Designing an antibody against a bacterial DUF86 protein

A helical phenylalanine lay at the heart of the site on this bacterial DUF86 domain-containing protein, among other hydrophobic side chains and several acidic ones. The binder was an antibody Fv with a heavy chain (HC) and a light chain (LC).

Target sequence: MRHNHLVCVEDAIHACELILQFTLGMRDSDYYKDVKTKAAVERQFEIIGEALNRIKKIDISLLERIDNWEEIIGFRNVIAHGYDIVEDEIVWEAINKDIPVLLNQLNELLDC

Starting binder: VH: QITLKESGPTLVKPTQTLTLTCTFSGFSLSFGYKQFSWIRQPPGKALEWLASISENGKKYYNPSLKSRLTVTKDTSKNQVVLTMTNMDPVDTATYYCARGWLGRLKYWGQGTLVTVSS VL: DIQMTQSPSSLSTSVGDRVTITCRASQDIGIFVAWYQQKPGKAPKLLIYDADFLRSGVASRFSGSGSGTDFTFTISSLQPEDVATYFCQQTMTKTLTFGQGTKLEIK

All structures and outcomes here were computed, so they are plausible predictions that no experiment has checked. Binder residues are labelled HC or LC, and unlabelled ones, such as that central Phe75, belong to the target. Numbering runs sequentially along each chain rather than by an antibody scheme. Each design made one substitution in the baseline, the best binder up to that point.

Design 1. The variant HC p.Lys106Ser roughly matched the baseline in predicted affinity and was not kept. In CDR-H3, HC Lys106 had formed a salt bridge with Glu71, whereas the short, neutral serine made no lasting contact. The bridge apparently added little, as often happens when water competes for both charges.

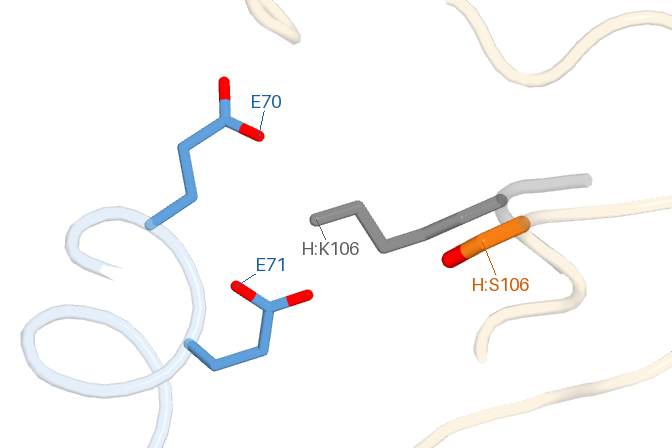
HC p.Lys106Ser beside Glu70 and Glu71, with the old side chain in gray, the new one in orange and target residues in blue. Only one of the repeated predictions is pictured each time, with dashes for its possible hydrogen bonds; the text counts only contacts that most of the models share.

Design 2. With LC p.Thr93Ser, the modelled complex seemed about as tightly bound, and the baseline stood. This CDR-L3 threonine had only grazed Ile85, and serine, a methyl group smaller, had no stable partner. Elsewhere, HC Phe31 lost its packing on Glu71 and LC Phe32 its packing on Tyr83, at no evident cost.

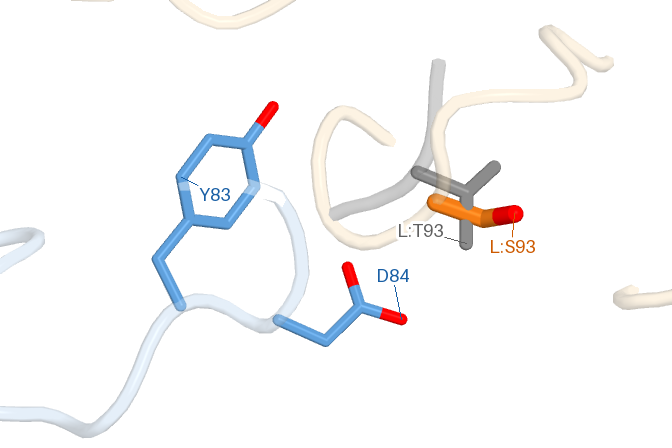
LC p.Thr93Ser with target residues Tyr83 and Asp84.

Design 3. When HC p.Phe31Gln was tried, predicted binding dropped. The CDR-H1 phenylalanine had nestled among Phe45, Glu71, Ile72, Phe75, Ala94, Asp98, Ile99 and Leu102, with a backbone hydrogen bond to Asp98. Glutamine merely brushed Asp98, and HC Ser30 lost its hydrogen bond to Asn68. A polar amide was probably a poor match for this largely hydrophobic pocket, and gains elsewhere, including HC Trp101 against Phe75, did not compensate.

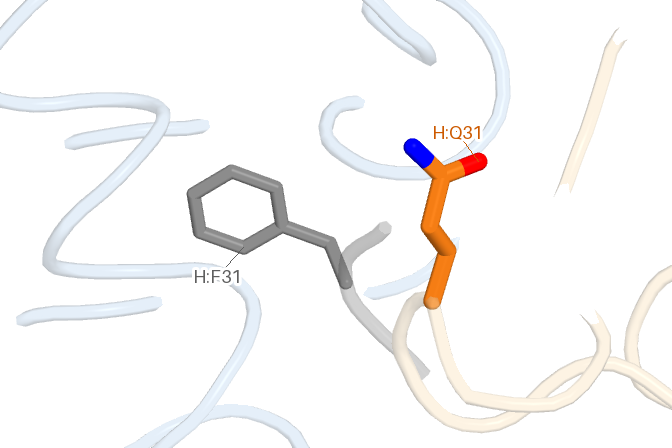
HC p.Phe31Gln, with the old binder laid onto the new pose and no target residue near enough to draw.

Design 4. The computed verdict on LC p.Phe53His was essentially unchanged binding, so the baseline stayed. In CDR-L2, phenylalanine had rested against Lys56, Trp69, Glu70 and Ile73, while the smaller, more polar histidine only skimmed Asn53, Ile73 and Asn77. Either that packing mattered little, or a new hydrogen bond from HC Trp101 to the Glu71 backbone offset its loss.

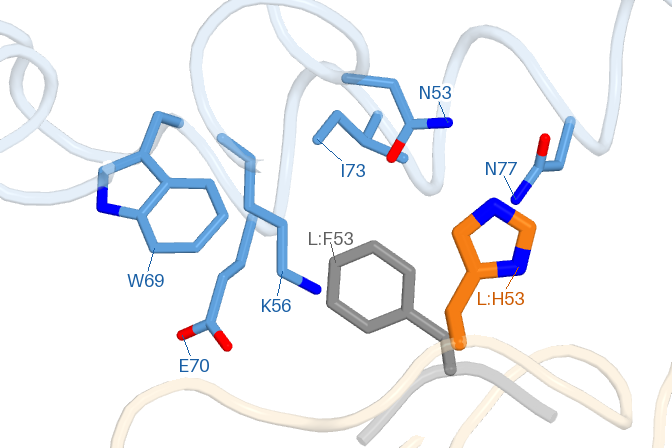
LC p.Phe53His among Asn53, Lys56, Trp69, Glu70, Ile73 and Asn77 of the target.

Design 5. The variant HC p.Arg104Leu had lower predicted affinity than the baseline. The CDR-H3 arginine had made only glancing contact with Gly74 and Val78, and leucine made none that persisted, so direct contacts hardly explained the result. The cost may have been indirect, since HC Phe31 came away from Leu102 and LC Phe53 from Trp69.

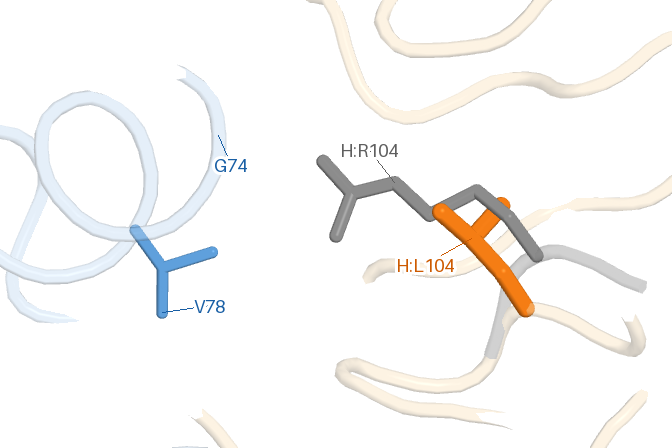
HC p.Arg104Leu near the target's Gly74 and Val78.

Design 6. With LC p.Lys94Ser, the modelled complex seemed more loosely bound. This CDR-L3 lysine had packed against Ile85 and formed a salt bridge with Glu87, and serine was apparently too short to engage either. The bridge between HC Lys34 and Glu93 also disappeared, as did some packing by HC Phe31 and HC Trp101.

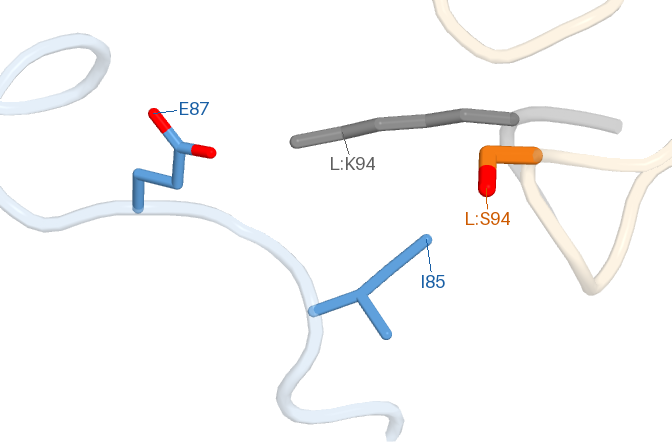
LC p.Lys94Ser with target residues Ile85 and Glu87.

Design 7. When LC p.Arg55Glu was tried, binding fell sharply in the model. The CDR-L2 arginine had been only just in contact with Glu70, but glutamate placed a negative charge close to that acid. Repulsion was the likely cause, perhaps compounded by lost packing of HC Trp101 on Gly74 and LC Phe53 on Trp69. Charges act at a distance, so even a marginal contact can matter.

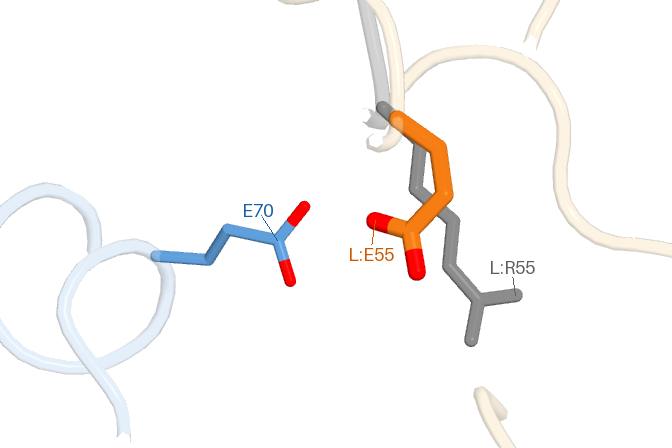
LC p.Arg55Glu next to the target's Glu70.

Design 8. The predicted verdict on HC p.Leu29Met was little change in binding, and leucine was retained. In CDR-H1, a faint contact with Glu71 gave way to a backbone hydrogen bond with Asn68, while HC Phe31 stopped packing on Glu71. Exchanging hydrophobic side chains of similar size seemed an even trade.

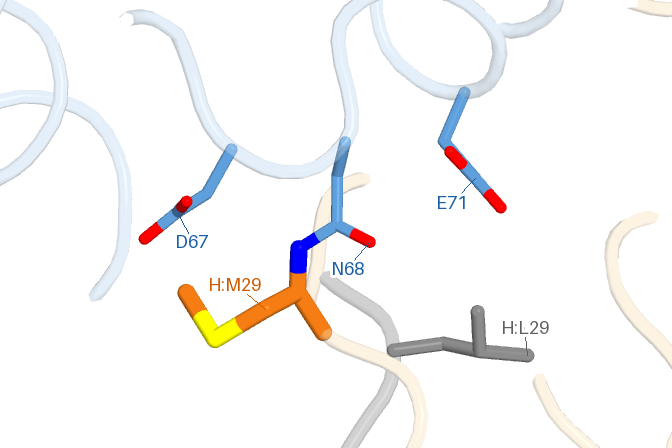
HC p.Leu29Met alongside Asp67, Asn68 and Glu71 of the target.

Design 9. The variant LC p.Phe32Leu decreased computed affinity relative to the baseline. The CDR-L1 ring had spread across Asn77, Val78, His81 and Tyr83, of which leucine reached only Val78 and His81. HC Phe31 also lost touch with Leu102. A broad, flat ring probably covered this surface better than a smaller, branched side chain could.

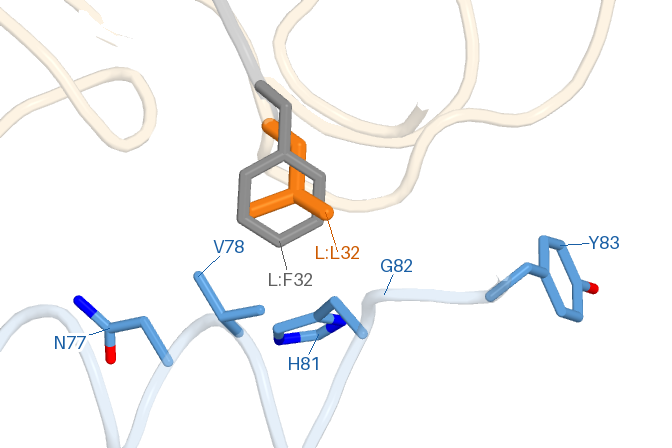
LC p.Phe32Leu with target residues Asn77, Val78, His81, Gly82 and Tyr83.

Design 10. With LC p.Phe53Tyr, the predicted complex seemed about as tight as the baseline, which stayed in place. Tyrosine held on to Ile73 and both packed against and hydrogen-bonded to Asn77, but gave up Lys56, Trp69 and Glu70. HC Trp101 and HC Arg104 gained hydrogen bonds to the target backbone without a net benefit. Like histidine, tyrosine suggested that this position tolerated different rings.

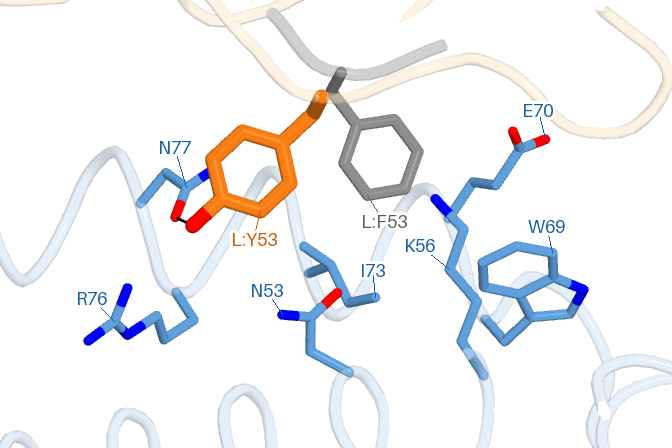
LC p.Phe53Tyr among target residues including Lys56, Trp69, Glu70, Ile73 and Asn77.

Design 11. When LC p.Lys94Glu was tried, modelled binding weakened. The substitution removed the packing on Ile85 and replaced the salt bridge to Glu87 with a like charge nearby. Repulsion may have contributed, although neutral serine had also done worse here, so the lost contacts could have been reason enough.

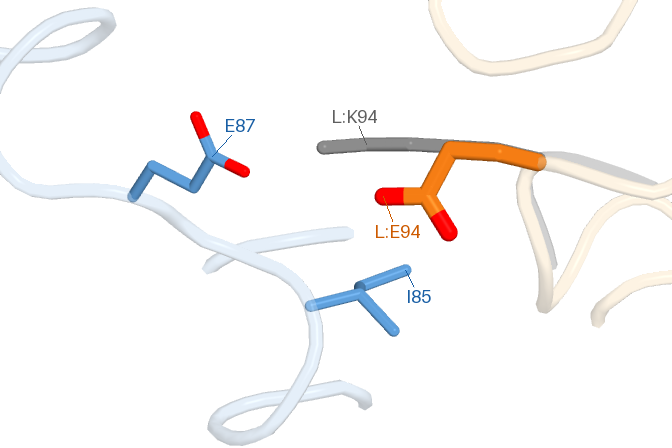
LC p.Lys94Glu beside the target's Ile85 and Glu87.

Design 12. The computed verdict on LC p.Phe32Ser was greatly reduced binding. No reliable pose emerged, so the new contacts could not be read. Serine presumably supplied little of the ring's coverage of Asn77, Val78, His81 and Tyr83. That fitted the milder loss with leucine: the smaller the side chain, the worse the design fared.

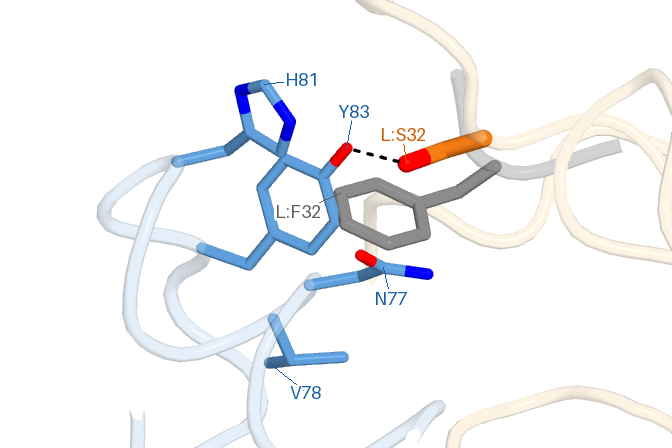
LC p.Phe32Ser with Asn77, Val78, His81 and Tyr83 of the target.

Design 13. The variant HC p.Leu102Phe increased predicted affinity and became the new baseline. Leucine in CDR-H3 had lain against Phe75 and Val78; phenylalanine kept both and extended to Ile85. HC Arg104 also settled against Gly74 and hydrogen-bonded to its backbone, while HC Phe31, HC Trp101 and LC Phe32 each shed some packing. The larger ring probably filled this hydrophobic patch more completely.

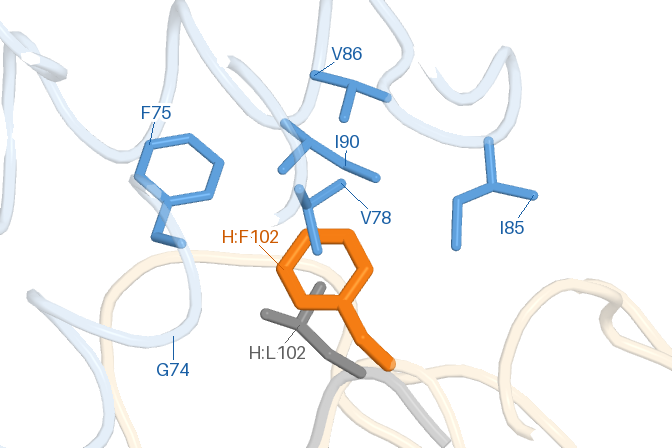
HC p.Leu102Phe among target residues Gly74, Phe75, Val78, Ile85, Val86 and Ile90.

Design 14. With LC p.Lys94Tyr added to that baseline, the modelled complex seemed more tightly bound, and the substitution was carried forward. By then the lysine offered only its salt bridge to Glu87. Tyrosine instead leaned on Ile85 and hydrogen-bonded to its backbone. HC Trp101 gained packing on Gly74 and Phe75, although HC Arg104 let go of Gly74. Unlike serine or glutamate, tyrosine replaced the bridge with new contacts, which plausibly made the difference.

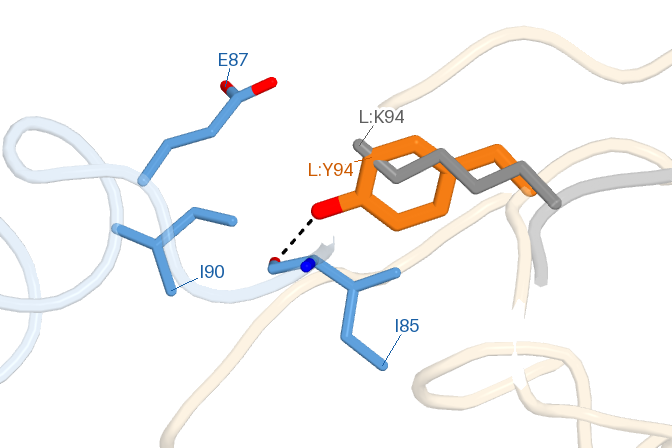
LC p.Lys94Tyr near the target's Ile85, Glu87 and Ile90.

Design 15. When HC p.Leu29Tyr was tried, predicted binding dropped steeply, and the baseline stood. Leucine had been packing on Glu71, whereas tyrosine lay against Asp98 and Val101 and made a backbone hydrogen bond to Asn68. Its CDR-H1 neighbours lost polar links: HC Ser30 to Asn68, HC Phe31 to Asp98 and HC Lys34 to Glu93. Since flexible methionine had been tolerated, the bulky ring may have disturbed the seating of the loop.

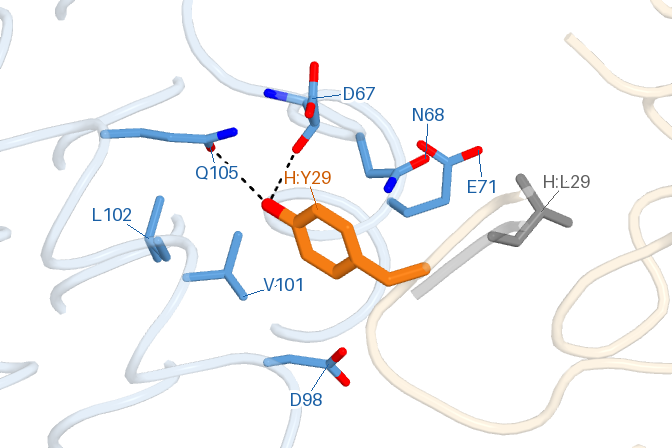
HC p.Leu29Tyr with target residues including Asn68, Glu71, Asp98 and Val101.

The best binder overall was design 14, combining HC p.Leu102Phe and LC p.Lys94Tyr. It was predicted to bind far better than the starting antibody, with a confidently modelled interface.

Final binder: VH: QITLKESGPTLVKPTQTLTLTCTFSGFSLSFGYKQFSWIRQPPGKALEWLASISENGKKYYNPSLKSRLTVTKDTSKNQVVLTMTNMDPVDTATYYCARGWFGRLKYWGQGTLVTVSS VL: DIQMTQSPSSLSTSVGDRVTITCRASQDIGIFVAWYQQKPGKAPKLLIYDADFLRSGVASRFSGSGSGTDFTFTISSLQPEDVATYFCQQTMTYTLTFGQGTKLEIK

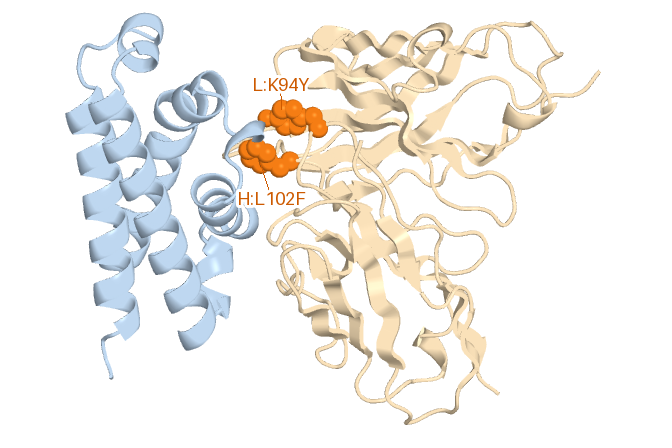
The whole final complex, with the target in pale blue, the binder in pale orange and the side chains changed by HC p.Leu102Phe and LC p.Lys94Tyr as orange spheres.

Against this target, the predictions favored aromatic side chains on the hydrophobic surfaces. HC Phe31 occupied the pocket around Phe45, Ile72 and Phe75, and LC Phe32 covered Asn77, Val78 and His81. HC Phe102 stretched from Phe75 to Ile85 and Ile90, while LC Tyr94 combined packing with a hydrogen bond at Ile85. HC Trp101 also lay on Phe75, though it was never varied.

Around that core, the predictions favored keeping HC Arg104 and LC Arg55, and tolerated serine at HC 106 or LC 93 and histidine or tyrosine at LC 53. They argued against a polar amide at HC 31, smaller side chains at LC 32, serine at LC 94, and acids facing Glu70 or Glu87. Nor was a ring welcome everywhere: at HC 29, they favored leucine or methionine over tyrosine.